Side-chain swaps in a nanobody against a COQ10 START domain protein

The target is the coenzyme Q-binding protein COQ10 START domain-containing protein from a SAR86 cluster bacterium.

Target sequence: MPSNFNYEEFIAKDSKEVFELISNFEDYKNFLPGCTDSEILSRTKDYDIGRLNFNFFNKDYFIESRNSKMPTELNIKQLKGPFNSLDASWKVVEKDLGCLVIFSVEFNAPILLRPFMQQSLIDTFASKFISAFLKKVS

Starting nanobody, numbered sequentially along the chain: DVQLVESGGGLVQPGGSLRLSCAASESSYRWQTMAWYRQGPGEQRELVAVIAIILAATYADSVKGRFTISRDNAKNMVYLLMSNLRPEDTAVYYCNRLSGSPWGQGTQVTVSS

Co-folded model of the target and the binder:
């Protein structure tokens, strides 16, 4: 069965400004924990192909992804990487007093990653990634 | 289906205080932004206070300095501490996810001398 994490945070800031910061994929290397590189490998009419490199525990990983960007939503689907599957999304919804940032991820981890799939570790990694994004936009 | 149950309302004199409580049926609400709304007689429901997960709480201008929103994730509870209440705070108060869920019945707050 896939694992998932869903998260919502209110930010007292303009929704368009927040989304531009969150959806700037090529900036991720400058603030995401463990991220050593982030780039767009190619652009098409319907989506971009992106690549993120990570170093965790002195081991290198990468994710190549299909990135679909809409006015208030960014969808990231793994094409190549360490998971059997990974689908993530950011959505920013305008609200009174600010906006609501919605992050969702669903993934299937292979046996190699199984020791890291305890819920407390998943929550810890997710919190660090989310906090980095929140620090960027706050 | 998720149910939110508001309580703690009542009749209070101007200048008084009340603490509203919101019980959520599911623990997943710890990862969601929660809010209090109110609806006065003949009015639309309005956002009063927002409690995020990591970032600071936010309040409507009409209640800043008088109301405090808080949460206890271990108990799946959200609270609204209302102080220095005014007649214009009279309303049915509702809690909800900021993203939206079915509304509960709310709790009536009446501020009258």

All structures and binding outcomes described here came from computational prediction rather than measurement.

1. The first swap was Trp31→Phe, in CDR1. The tryptophan lay against the target's Phe5, Tyr7 and Asp123, and its backbone hydrogen-bonded to that of Glu8. Against the parent, here the starting design, the variant was predicted to be a poorer binder. It could not be placed reliably on the target, but the smaller ring probably covered too little of this patch.

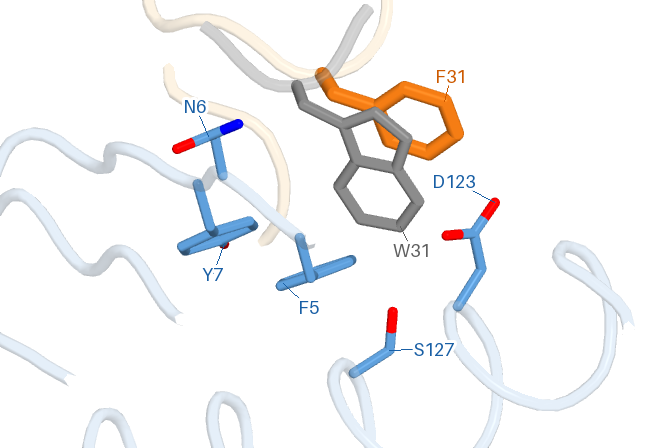
Trp31→Phe beside the target's Phe5, Tyr7 and Asp123, with the old side chain gray, the new one orange and target residues blue. The close-ups each come from a single predicted structure, whose polar contacts are dashed; the description keeps to bonds found in a majority of the models.

2. Thr58→Ile changed a CDR2 residue that rested on the target's Phe10 and Leu97. The variant was modelled as a roughly equal binder, and threonine stayed. Isoleucine kept only the Phe10 contact. The binder's framework Leu47 left the target's Asp96 and Leu97, while the binder's Arg97 gained a salt bridge to Glu8. The threonine hydroxyl appeared dispensable.

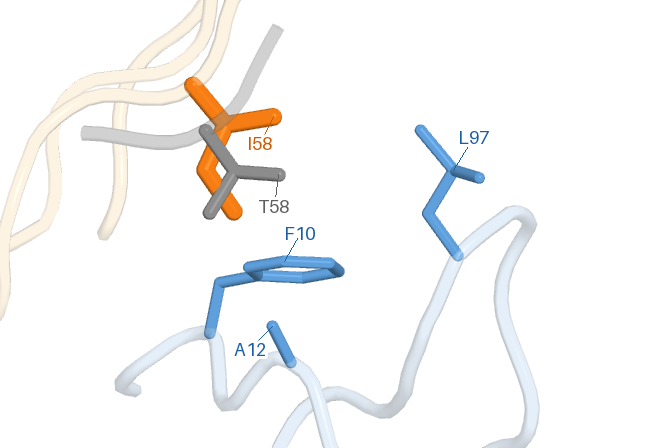
Thr58→Ile with the target's Phe10, Ala12 and Leu97.

3. Ala52→Gly removed a CDR2 methyl group that sat against the target's Glu9. This was a probable improvement in predicted binding, and the variant became the parent. Glycine only grazed Glu9, and the binder's Thr33 shifted its packing from Phe10 to Glu8. Having no side chain may have let the loop settle more comfortably against the target's strand.

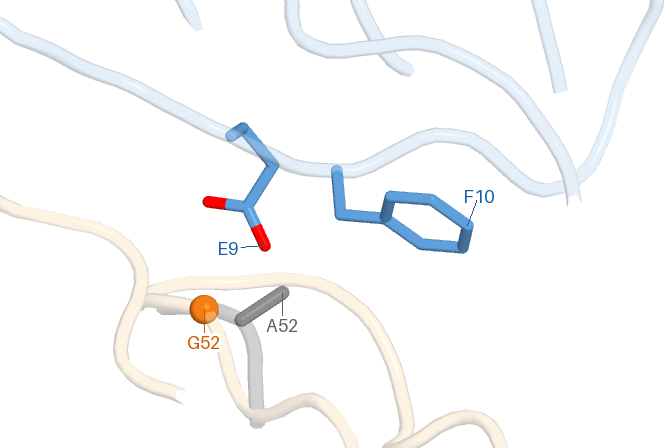
Ala52→Gly with the target's Glu9 and Phe10.

4. Thr58→Ser trimmed a side chain that, in this parent, leaned on the target's Phe10. The swap made the predicted interaction much weaker, and no dependable binding arrangement emerged. Serine keeps the hydroxyl but lacks the methyl. Since isoleucine had been tolerated, the position probably needed a branched side chain with nonpolar carbon to set against the aromatic ring.

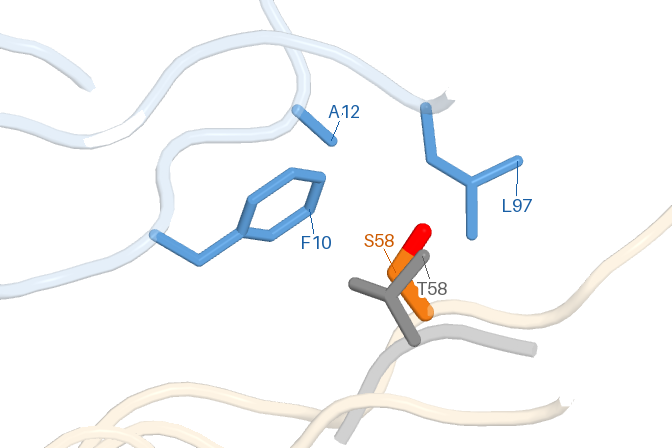
Thr58→Ser with the target's Phe10, Ala12 and Leu97.

5. Gly52→Trp put an indole where the binder had only brushed the target's Glu9. The model expected binding to fall sharply. It found no convincing way to seat the variant, most likely because the ring could not fit so close to the target's strand.

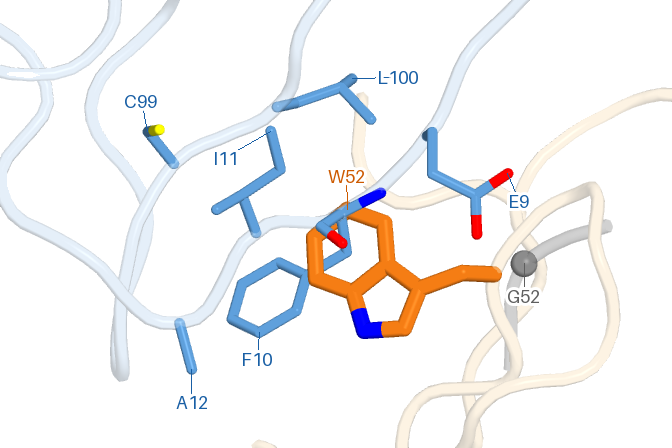
Gly52→Trp, with the variant laid onto the parent's pose, near the target's Glu9, Phe10 and Ile11.

6. Ile53→Thr altered a CDR2 residue whose side chain lay on the target's Tyr7 and whose backbone hydrogen-bonded to Glu9. The swap was predicted to leave the nanobody a better binder, and it was carried forward. Threonine kept the backbone bond and added hydrogen bonds to Tyr7 and Glu9, although the binder's Leu47 lost touch with Asp96. A hydroxyl presumably suited the neighboring phenol and carboxylate better than plain hydrocarbon did.

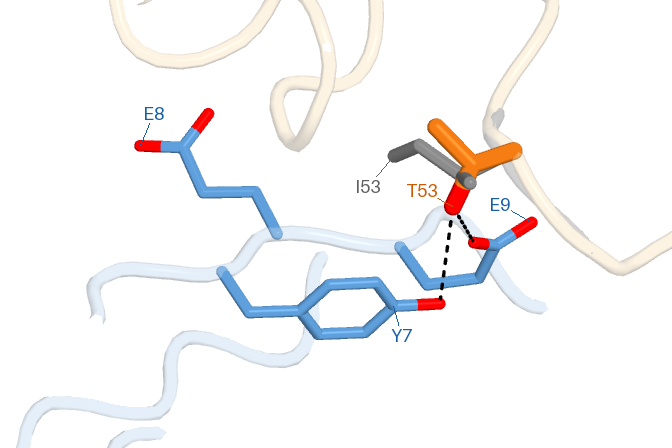
Ile53→Thr with the target's Tyr7, Glu8 and Glu9.

7. Gly52→Arg placed a long, positive side chain where glycine skimmed the target's Glu9. The variant was modelled as a far weaker binder than the parent. Arginine formed no salt bridge with Glu9, instead lying against Phe10 and hydrogen-bonding to its backbone. The binder's Val50 lost Phe10, and its Ile54 lost Tyr7 and Ser131. The added bulk seemed to disturb the fit of CDR2.

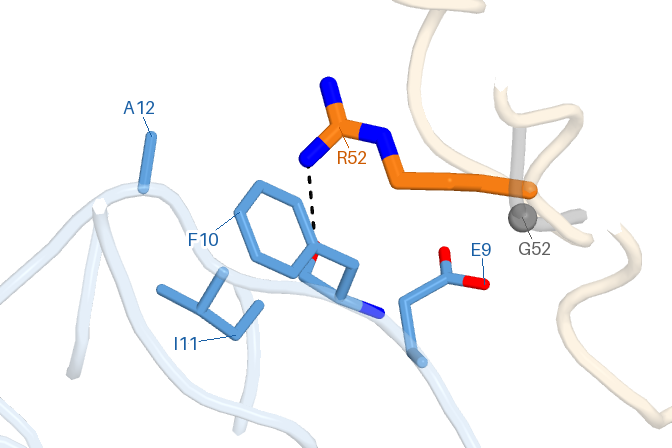
Gly52→Arg with the target's Glu9, Phe10, Ile11 and Ala12.

8. Trp31→Asp replaced a residue that now spanned the target's Phe5, Tyr7, Asp123 and Ser127, with its backbone bonded to Glu8. The prediction pointed to a severe impairment. Aspartate made only glancing contact with Glu8, the binder's Gln32 came off that residue, and its Thr33 lost hydrogen bonds to the backbone of Glu8 and Phe10. As with phenylalanine, the missing indole was the likely problem, perhaps compounded by a negative charge near the target's acidic residues.

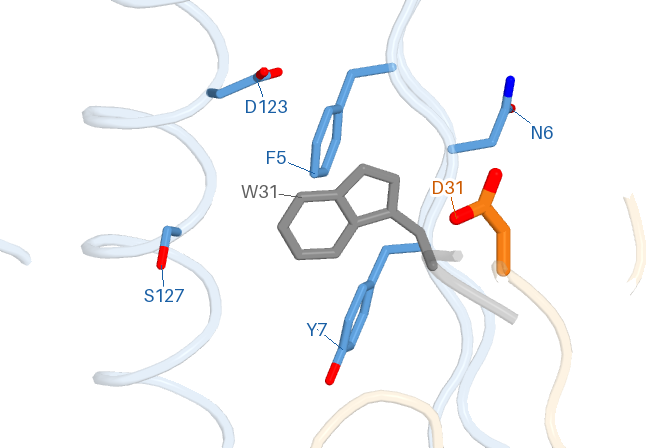
Trp31→Asp with the target's Phe5, Tyr7, Asp123 and Ser127.

9. Ser99→Tyr, in CDR3, enlarged a residue that hydrogen-bonded to the target's Glu8. Relative to the parent, the computed interaction was weaker. Tyrosine gave up that bond and rested against Lys95. The binder's Arg30 and Trp31 gained contacts with the target's helix, while Val50 and Ile54 lost contacts with its strand. The ring was probably too long to present its hydroxyl where serine had.

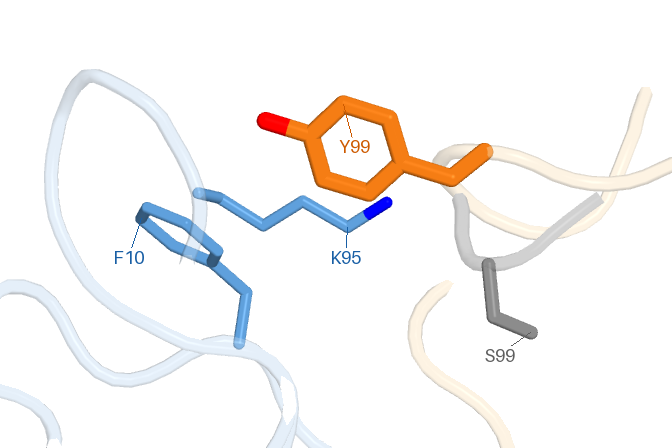
Ser99→Tyr, with the parent laid onto the variant's pose, near the target's Phe10 and Lys95.

10. Ser99→Glu exchanged the same hydrogen-bond partner of the target's Glu8 for a carboxylate. Binding was expected to fall steeply. Glutamate formed a salt bridge with the target's Lys95 and touched Leu100, but the Glu8 bond was gone, as were the backbone bonds from the binder's Ile54 and Leu55 to Glu9. The new ion pair apparently could not make up for replacing a donor beside Glu8 with a like charge.

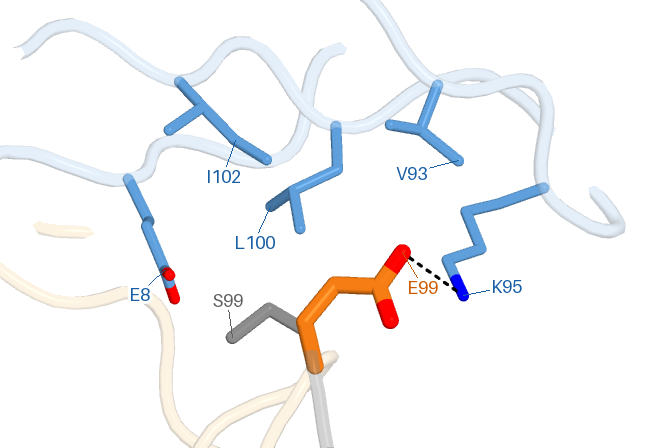
Ser99→Glu with the target's Glu8, Lys95 and Leu100.

11. Leu55→Ile rearranged a CDR2 side chain that touched the target's Glu9 and Leu134, at a position whose backbone also bonded to Glu9. Predicted binding was essentially unchanged, so leucine remained. Isoleucine preserved these contacts and also reached Ile11, with no evident benefit.

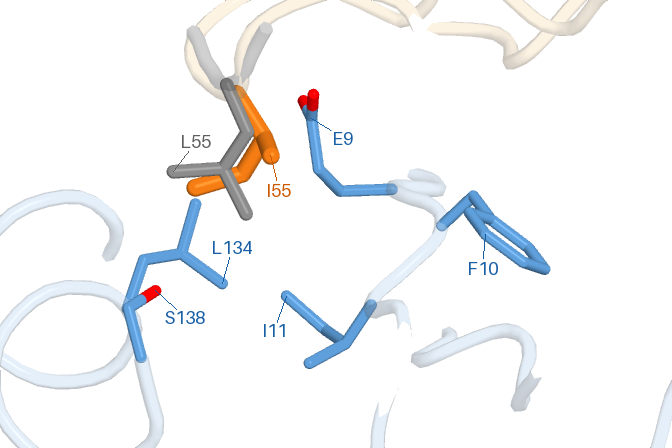
Leu55→Ile with the target's Glu9, Ile11 and Leu134.

12. Leu55→His put a polar ring in place of that leucine beside the target's Glu9 and Leu134. This variant was modelled as about as effective as the parent and was not kept. Histidine made no persistent contact, and the binder's Ile54 lost Tyr7, Glu9 and Ser131. Meanwhile its Trp31 reached Ala126 and Ile130, and its Thr33 paired with the Glu8 backbone. Either this end of CDR2 contributed little or the CDR1 gains compensated.

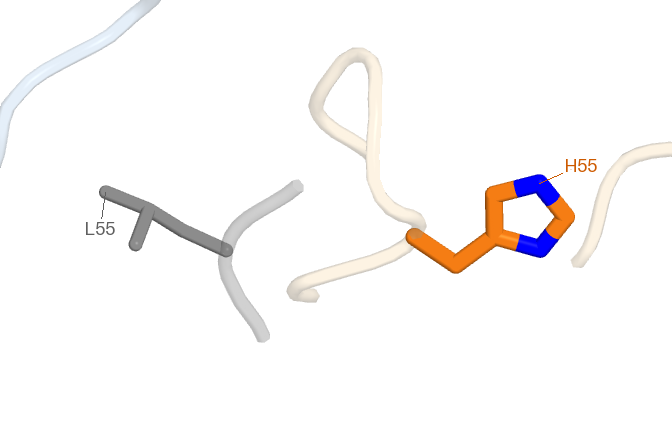
Leu55→His, with the parent laid onto the variant's pose and no target residue near enough to draw.

13. Gly52→Asn introduced a modest polar side chain at the binder's point of light contact with the target's Glu9. The prediction was a probable impairment. Asparagine sat against Glu9 without a hydrogen bond. The binder's Trp31 gained helix contacts, but both it and Ile54 lost Tyr7. The penalty was milder than for tryptophan or arginine, consistent with a position short of room.

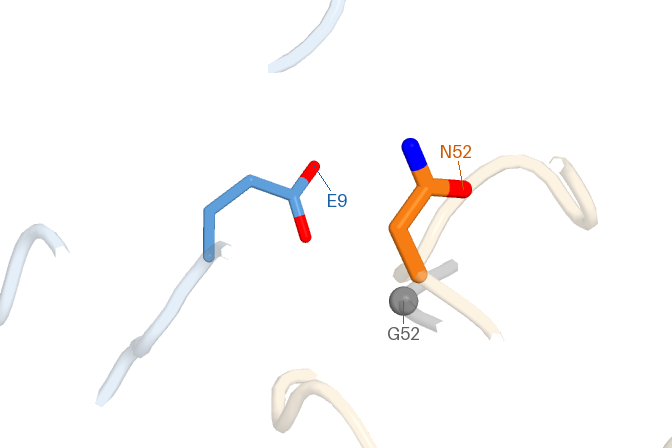
Gly52→Asn with the target's Glu9.

14. Thr53→Leu removed the binder hydroxyl from a residue that hydrogen-bonded to the target's Tyr7 and Glu9. The swap weakened the predicted interaction. Leucine retained only the backbone bond to Glu9, and the binder's Trp31 lost Phe5, Tyr7 and its backbone pairing with Glu8. With both isoleucine and leucine trailing threonine, the site seemed to prefer a compact hydrogen-bonding side chain.

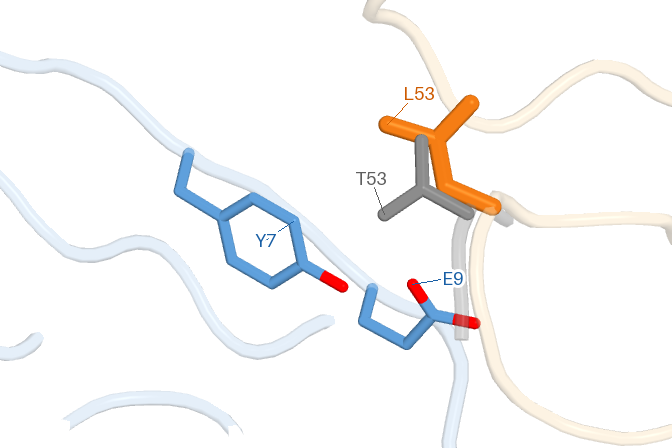
Thr53→Leu with the target's Tyr7 and Glu9.

15. Ser99→Pro put a rigid ring at the CDR3 position that bonded to the target's Glu8. The model expected a large drop in binding and settled on no trustworthy complex. Proline has neither a hydroxyl nor a backbone NH to donate, and it may also have distorted the loop.

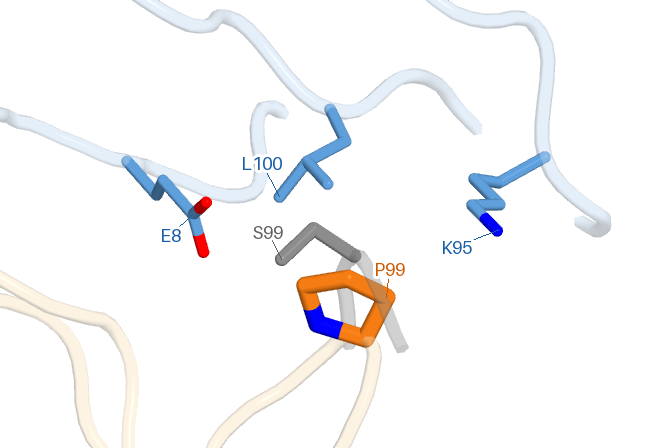
Ser99→Pro with the target's Glu8, Lys95 and Leu100.

16. Thr33→Ser took a methyl from a CDR1 residue that touched the target's Glu8 and Leu100 and hydrogen-bonded to the backbone of Glu8, Glu9 and Phe10. The swap was predicted to make a far better binder and was kept. Serine paired backbone to backbone with Glu8, hydrogen-bonded to Glu9 and the Phe10 backbone, and nestled against both of those residues. The binder's Arg30 gained a salt bridge to Asp123 and its Trp31 reached Ala126 and Ile130, while its Ile54 lost Tyr7, Glu9 and Ser131. Similar shifts had accompanied the poorer Ser99→Tyr variant, so they could not alone explain the gain. More likely, the smaller side chain let CDR1 fit the strand more snugly.

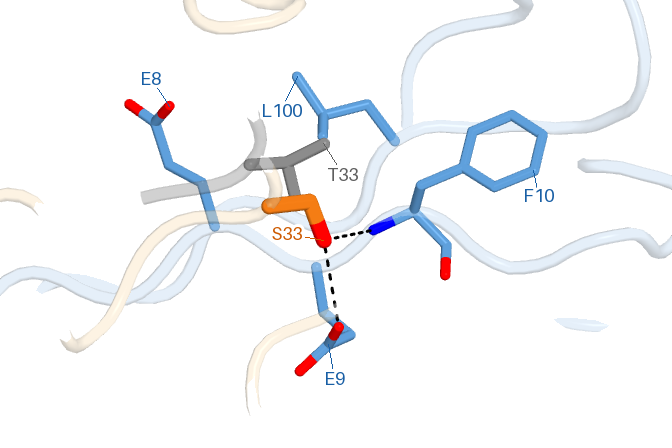
Thr33→Ser with the target's Glu8, Glu9, Phe10 and Leu100.

The best design overall combined Ala52→Gly, Ile53→Thr and Thr33→Ser. It was predicted to bind far better than the starting nanobody, with a confidently modelled interface.

Final sequence: DVQLVESGGGLVQPGGSLRLSCAASESSYRWQSMAWYRQGPGEQRELVAVIGTILAATYADSVKGRFTISRDNAKNMVYLLMSNLRPEDTAVYYCNRLSGSPWGQGTQVTVSS

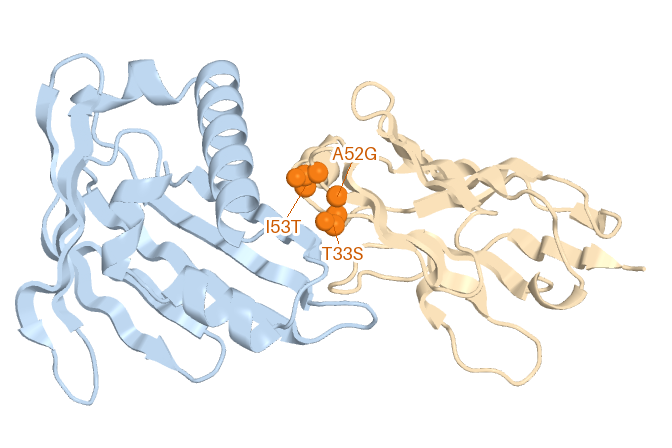
The final complex, with the target pale blue, the binder pale orange and side chains that differ from the start as orange spheres.

The predictions favored a binder that fitted closely along the target's strand from Phe5 to Phe10, with backbone hydrogen bonds to Glu8 and Glu9. At binder position 31 they favored tryptophan, broad enough to span Phe5, Tyr7 and the helix from Asp123 to Ile130. Facing the two glutamates, they favored small hydroxyl side chains: serine at 33, threonine at 53 and serine at 99. Position 52 did best as glycine, and position 58 accepted branched threonine or isoleucine against Phe10, while position 55 was permissive. The binder's Arg30 and Arg97 paired with the target's Asp123 and Glu8, and its Val50 and Leu98 helped cover Phe10, though none of these was varied.

The swaps to avoid, on these predictions, were a smaller residue at 31, added bulk at 52, a purely aliphatic side chain at 53, serine at 58, and a large, acidic or rigid residue at 99. A new contact, even a salt bridge, was no assurance of better predicted binding when the fit along the strand suffered.